# Refining a minibinder against ribosomal protein bS6

A tryptophan on a beta strand is the landmark of this site on bS6, a small ribosomal subunit protein, here from Chloroflexota. Around it lie other strand residues and a loop bearing an alanine and a tyrosine.

Target sequence: MKRAYEVTFIVRLDNADENLVNNTIDQVRGWIEAGELGQVTKIDRWGRKKLAYEVDKQREGYYVLMESQIEAKALIEIDRNLNLSPNILRYLVVRTED

Starting minibinder, 80 residues: GEVRWTVKGFRLVYTETKDGARLRGVDPDGFPFEVPAVAALAAILRREVKEARAEMAKSNPAEIRKILRILAVNFAPPPR

Modelled complex:
């Protein structure tokens, strides 16, 4: 049974490489949709924004929100992939339905 | 301390304790959220919440949700 989740992440902006942002978005979508256990329903690019505090010598990042429908059993592997990605400065997965 | 306010249907509570700070609340649809900060980051969160409150006063609900989500992901721990 899939439930609604928001997957928000911040992509590092070394040298302002748009290809890095696009590739990271594709990668996260692939992790969410792996095994047909999830589906990304909307991708909202919030763009370049200042971080609240410095992470890995970065003071800015590229913010992305993905609205998704995900089976709960897939969340552990999705979290693991987000955590291990060298290009993701921060991420937050939030369930948005009861 | 504790600061409570409402804005455009959001009910918000900012608290500080010796262990840190947090902004929590309920959006207009009744969905809860939370932005915690450990003690080392509490002063930063206090400043960001003060600025966000001023911005929320001139924003619509969709813009406020974006502001709150930006705060939440900003204070999430970095990946290990």
């Amino acid at each position: 049974m899939k439930r609604a989740y928001e997957v928000t992440f911040i992509v590092r902006l070394d040298n302002a490489d748009e290809n890095l942002v696009n590739n990271t978005i594709d990668q996260v979508r692939g992790w969410i949709e792996a095994g047909e256990l999830g589906q990304v329903t909307k991708i909202d690019r919030w763009g370049r924004k200042k971080l609240a505090y410095e992470v890995d010598k970065q003071r800015e990042g590229y913010y992305v929100l993905m609205e998704s429908q995900i089976e709960a059993k897939a969340l552990i592997e999705i979290d693991r992939n987000l955590n291990l990605s060298p290009n993701i400065l921060r991420y937050l997965v939030v369930r948005t339905e009861d | 301390g504790e600061v409570r306010w409402t804005v455009k249907g959001f009910r918000l509570v900012y608290t500080e304790t010796k262990d840190g700070a947090r902004l929590r609340g309920v959006d207009p649809d009744g969905f809860p959220f939370e932005v915690p900060a450990v003690a080392a980051l509490a002063a930063i969160l206090r400043r960001e919440v003060k600025e966000a409150r001023a911005e929320m006063a001139k924003s619509n609900p969709a813009e406020i949700r974006k502001i709150l989500r930006i705060l939440a992901v900003n204070f999430a721990p970095p990946p290990r």

All structures and binding outcomes described here were computed rather than measured. A script chose the substitutions, and each candidate was built on the running best and compared with it.

## Candidate 1: R47L and I70T

The binder's R47, in helix 1, grazed target A52, while I70, in helix 2, packed against target W46, K49 and Y63. The pair was predicted to be very harmful, and no reliable binding pose emerged. Threonine is smaller and more polar than isoleucine and may suit that aromatic patch poorly, though R47L could share the blame.

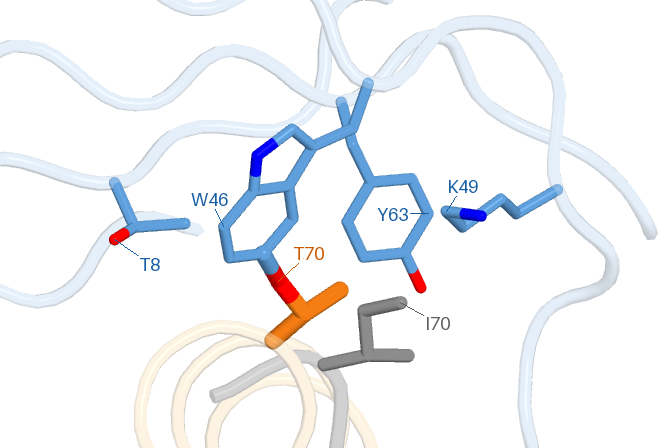
I70T beside target T8, W46, K49 and Y63, with the old side chain gray, the new one orange and target residues blue. Only one of the repeated predictions is pictured each time, with dashes for its possible hydrogen bonds; the discussion ignores those that don't recur across predictions.

## Candidate 2: I44Y and F75Y

Binder residues I44 (helix 1) and F75 (helix 2) both rested on target A52. With tyrosines in their place, the candidate underperformed in silico. Y44 traded A52 for target Y53, and Y75 touched both. The larger side chains may have fitted this loop less comfortably, but the contacts offered no clear explanation.

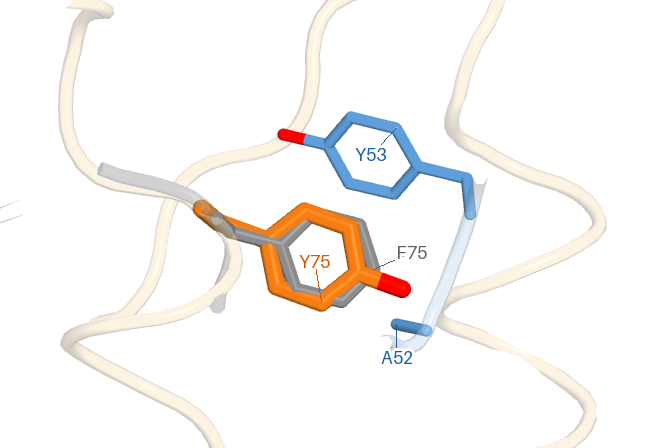
F75Y with target A52 and Y53.

## Candidate 3: V73T and R80N

The binder's V73, in helix 2, nestled among target T8, I10, Y63, R90, Y91 and L92. R80, at the end of the binder's tail, hydrogen-bonded through its backbone to target N83. This candidate underperformed badly in silico and could not be placed with confidence. Threonine is close to valine in shape, so the likelier problem was putting a hydroxyl in a largely nonpolar pocket.

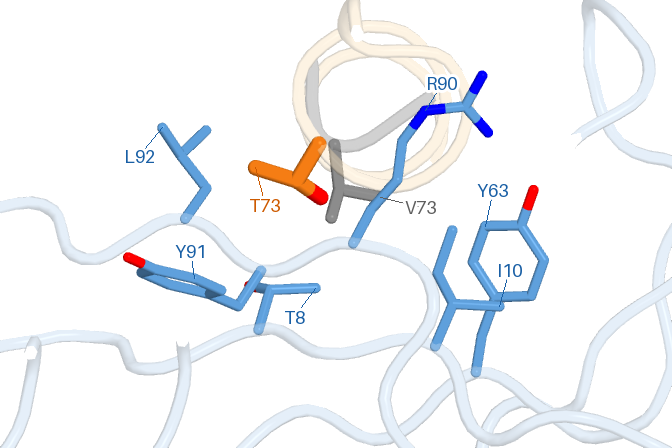
V73T, overlaid on the earlier design's pose, among target T8, I10, Y63, R90, Y91 and L92.

## Candidate 4: F31L, R69E and R80E

F31, in the binder's strand 4, lay against target E97. Binder R69, in helix 2, formed a salt bridge with target E6 and packed on T8, W46 and V94, while binder R80 made its backbone bond to target N83. The set was predicted to be highly harmful, leaving the pose uncertain. Charge reversal at 69 was a plausible cause, since a glutamate there would repel E6.

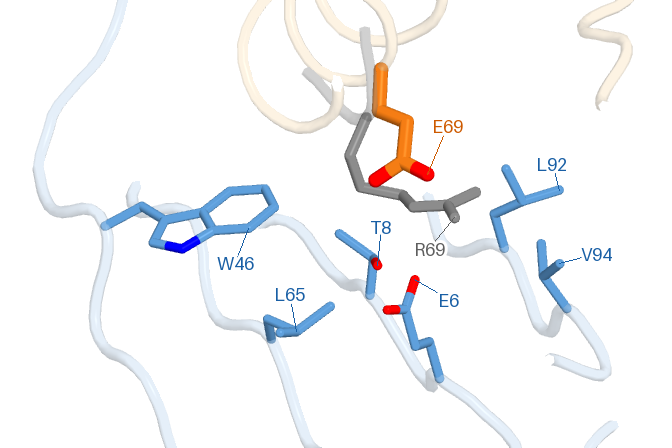
R69E, overlaid on the earlier design's pose, near target E6, T8, W46 and V94.

## Candidate 5: V13R and F31R

The binder's V13, in strand 2, had no lasting target contact, and F31 leaned on target E97. The candidate outperformed the starting design by a wide margin in silico and became the running best.

R31 hydrogen-bonded to the backbone of target T96, while R13 stayed out of contact. The gain came even though binder V73 lost touch with target L92, and binder P79 with target Y91. A long, positive side chain plausibly suits the target's acidic tail, which ends in E97 and D98, but neither arginine was tested alone.

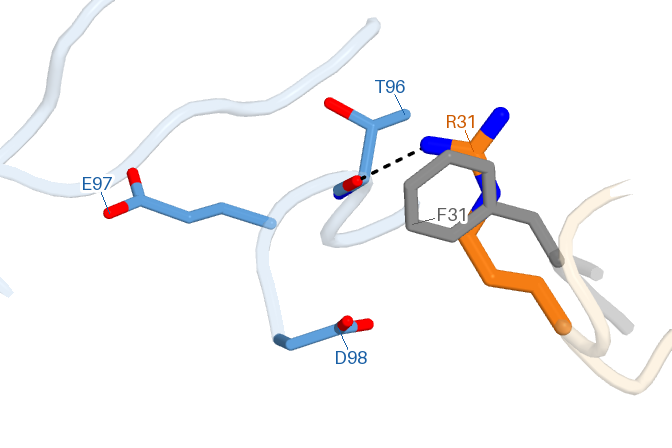
F31R beside target T96, E97 and D98.

## Candidate 6: I70V, N74Y and A76M

Binder I70 sat on the target's W46 patch. N74, in the binder's helix 2, hydrogen-bonded to target Y63 and the backbone of A52, and through its own backbone to Y53. Binder A76, just past that helix, touched target L92 and made a backbone bond to R90. Together the substitutions were predicted to be severely harmful, with no trustworthy pose. Tyrosine was probably too large to reproduce the asparagine's bonds, and valine may have underfilled position 70.

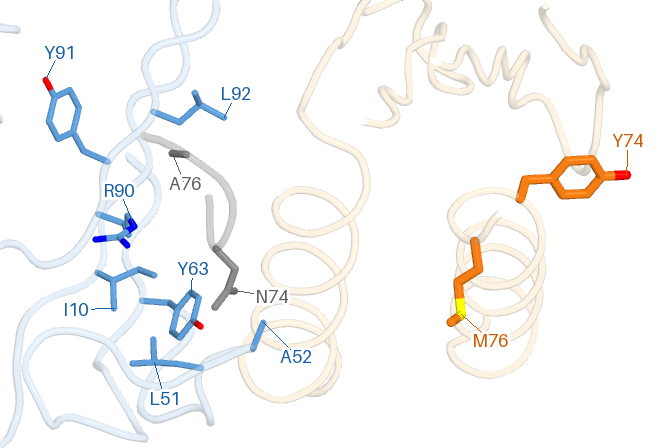
N74Y and A76M, overlaid on the earlier design's pose, near target A52, Y63, R90 and L92.

## Candidate 7: R22T, P36R and V38N

None of binder R22 (strand 3), P36 (strand 4) or V38 (a loop) touched the target consistently. Replacing them was predicted to be helpful, and this candidate became the running best, retaining R13 and R31.

The new residues also stayed off the interface. Binder P79 regained target Y91, while binder R69 lost target V94. These shifts did not explain the gain, which may have arisen within the binder's own fold.

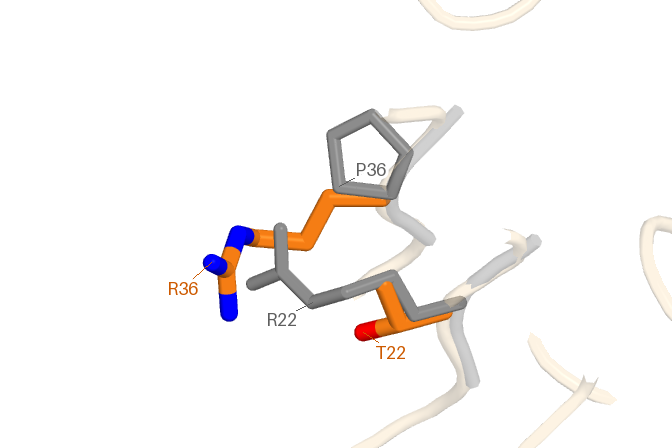
R22T and P36R, with no target residue near enough to draw.

## Candidate 8: R31Q and A76E

Binder R31 held target T96, and A76 lay on target L92 with its backbone bonded to R90. In silico, the candidate underperformed sharply. Q31 only brushed the target's tail. E76 kept the alanine's contacts, but binder P79 left target N83 and L89, and binder R80 lost its bond to N83. The loss of the T96 bond and the looser binder tail may both have mattered.

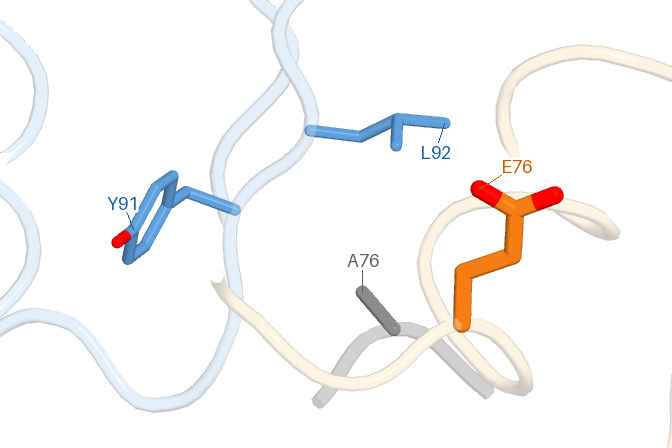
A76E beside target Y91 and L92.

## Candidate 9: K66Y and I70A

The binder's K66, in helix 2, packed on target W46 close to the like-charged K49, and I70 covered target W46, K49 and Y63. The combination was predicted to be strongly harmful. Y66 kept W46 and hydrogen-bonded to K49, but A70 scarcely reached W46 and Y63, and binder R31 no longer packed on target T96. Relieving the charge repulsion apparently could not repay the lost hydrophobic packing.

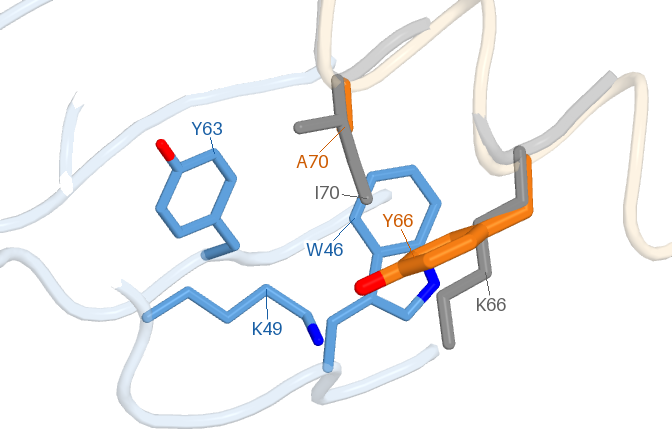
K66Y and I70A with target W46, K49 and Y63.

## Candidate 10: R31N, I44D and I70L

In the running best, binder R31 bonded to target T96, I44 packed on target A52 and Y53, and I70 covered the W46 patch. This candidate underperformed heavily in silico. L70 kept the isoleucine's partners, whereas N31 merely grazed target D98 and D44 hardly met the loop. Short polar side chains probably lacked the reach needed at 31 and the nonpolar surface needed at 44.

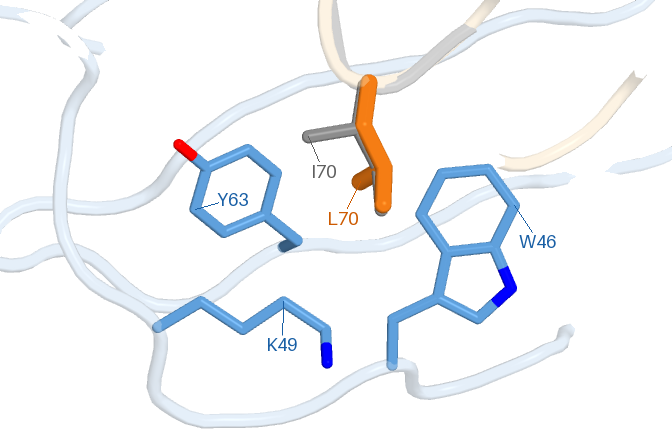
I70L against target W46, K49 and Y63.

## Candidate 11: R31F, N38T and L41Q

Binder R31 bonded to target T96, N38 had no steady partner, and L41, in helix 1, packed on target Y53. The substitutions were predicted to be harmful. F31 touched T96 without a hydrogen bond, T38 remained out of contact, and Q41 exchanged packing on Y53 for a hydrogen bond. The result fitted a role for R31, although L41Q may also have been costly.

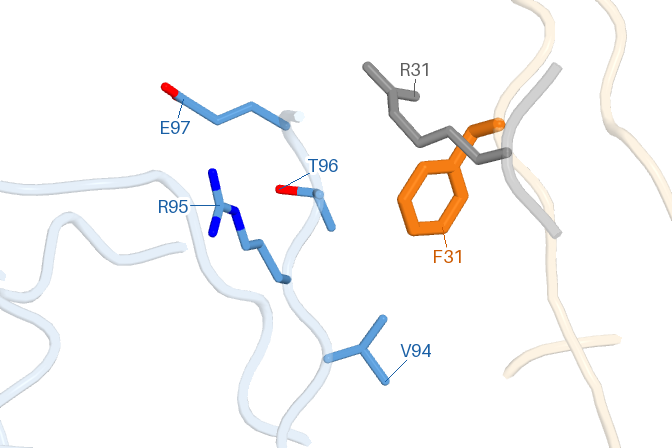
R31F near target V94, R95, T96 and E97.

## Candidate 12: R47H and F75Y

By now the binder's R47 hydrogen-bonded to the backbone of target A52, and F75 packed on target A52 and Y53. The candidate underperformed greatly in silico. Y75 kept both partners, but H47 lost steady contact, probably because histidine is too short. F75Y had also appeared in candidate 2, so a cost from its hydroxyl remained possible.

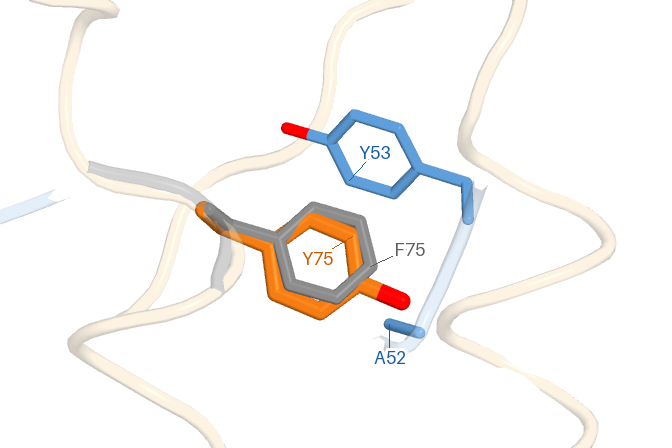
F75Y against target A52 and Y53.

## Candidate 13: E48R, I70L and N74D

Binder E48, in helix 1, touched target A52, I70 lay on the W46 patch, and N74 bonded to target A52, Y53 and Y63. The trio was predicted to be very harmful. R48 and L70 kept their positions' contacts, and D74 still bonded to Y53 and Y63. However, neither D74 nor binder R47 bonded to the A52 backbone. Aspartate lacks asparagine's side-chain NH₂, so it probably could not serve as the donor there.

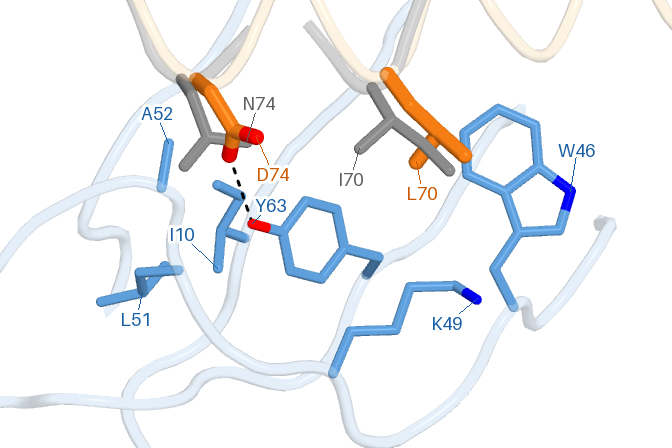
N74D and I70L among target W46, K49, A52 and Y63.

## Candidate 14: V73Y, F75L and P78Q

Binder V73 filled its pocket beside target I10 and Y63, F75 rested on the target's A52 loop, and P78, in the tail, skimmed target N83 and R90. Far underperforming in silico, this candidate yielded no dependable pose. Tyrosine may have overfilled the pocket. Taken with V73T, that suggested a need for a side chain both small and nonpolar.

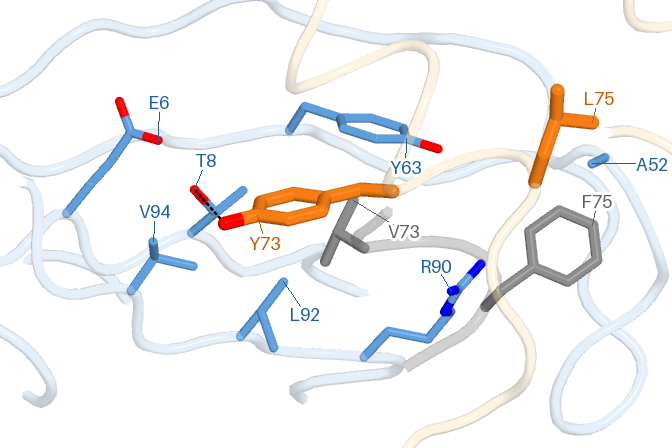
V73Y and F75L near target T8, A52, Y63, R90 and L92.

## Candidate 15: L41V and I44L

The binder's L41 packed on target Y53, and I44 on both A52 and Y53. These conservative substitutions were predicted to be highly harmful. Both new residues still met Y53, but L44 lost A52, and binder N74 lost its backbone bond to Y53. Exact shape, beyond hydrophobicity alone, seemed to matter against this loop.

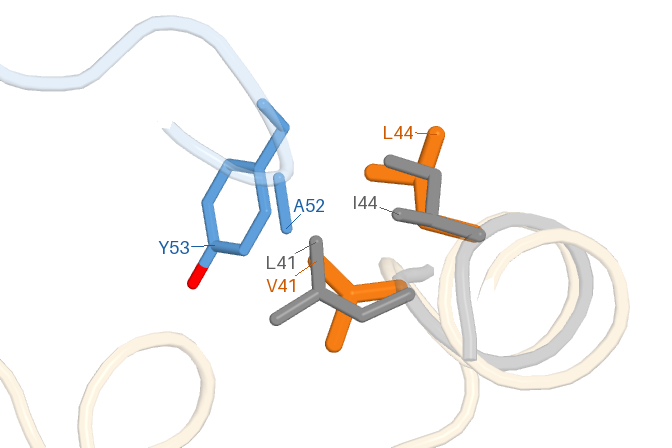
I44L and L41V with target A52 and Y53.

## Candidate 16: R31K, L41E and N74G

Binder R31 bonded to target T96, L41 lay on target Y53, and N74 bonded to the A52 loop and Y63. The candidate underperformed by a large margin in silico. K31 moved onto target E97, E41 and G74 made only glancing contacts, and binder R47 and E48 let go of target A52. A new salt bridge from binder K66 to target D44 evidently did not offset the weakened hold on the loop.

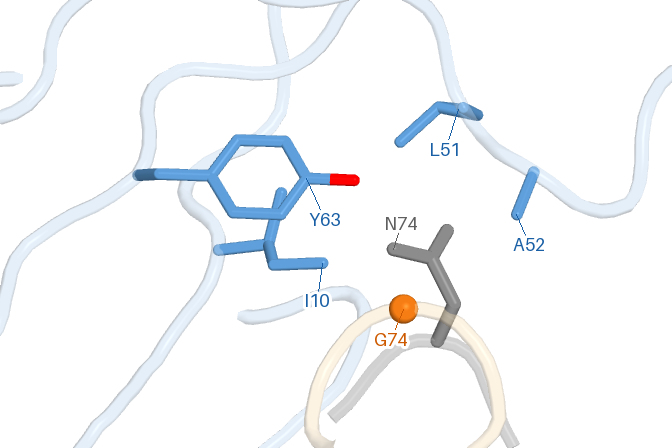
N74G near target I10, L51, A52 and Y63.

## Candidate 17: I44L, F75A and R80K

Binder I44 and F75 both packed on target A52 and Y53, and R80 bonded through its backbone to target N83. The changes were predicted to be strongly harmful. K80 kept that bond, but L44 again lost A52, A75 had no steady contact, and binder N74 lost its bond to the A52 backbone. Stripping packing from around the loop was the likely cause.

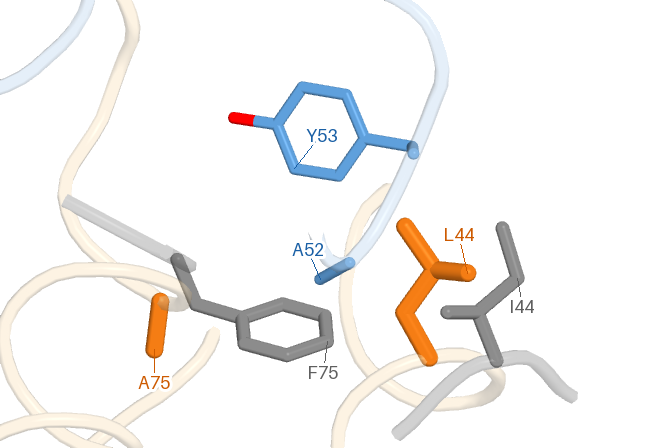
I44L and F75A beside target A52 and Y53.

## What this target wants from a binder

Candidate 7 was the overall best. Carrying V13R, R22T, F31R, P36R and V38N, it far outperformed the starting design in silico, with a confidently predicted interface.

Final sequence: GEVRWTVKGFRLRYTETKDGATLRGVDPDGRPFEVRANAALAAILRREVKEARAEMAKSNPAEIRKILRILAVNFAPPPR

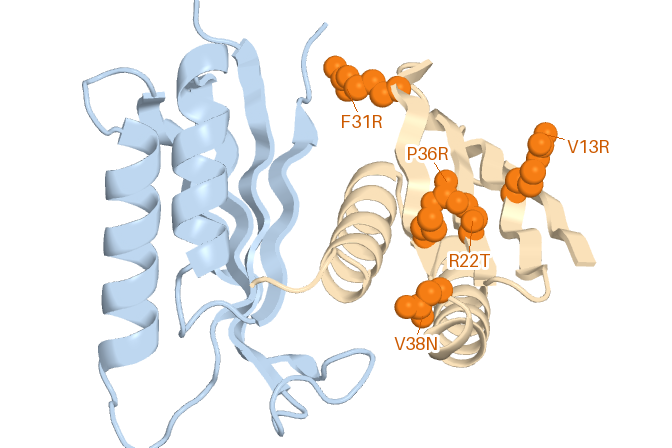
The final complex, with the target pale blue, the binder pale orange and side chains that differ from the start as orange spheres.

Because substitutions always came in groups, preferences at single positions remain inferences. On the binder's helix 2, the predictions favored a positive R69 opposite target E6, isoleucine at 70 against target W46 and Y63, and a small, nonpolar V73 in the pocket by target I10.

Around target A52 and Y53, they favored the hydrophobic shapes of binder L41, I44 and F75, with N74 and R47 as hydrogen-bond donors to the A52 backbone. At the edges, they favored arginine at binder position 31, reaching target T96, and the original binder tail, with A76 bonded to target R90 and P79 and R80 beside target N83.

The changes to avoid, by these predictions, were charge reversal at 69, smaller residues at 70, polar or bulky ones at 73, and anything that loosened the hold on the A52 loop, where even conservative swaps fared poorly.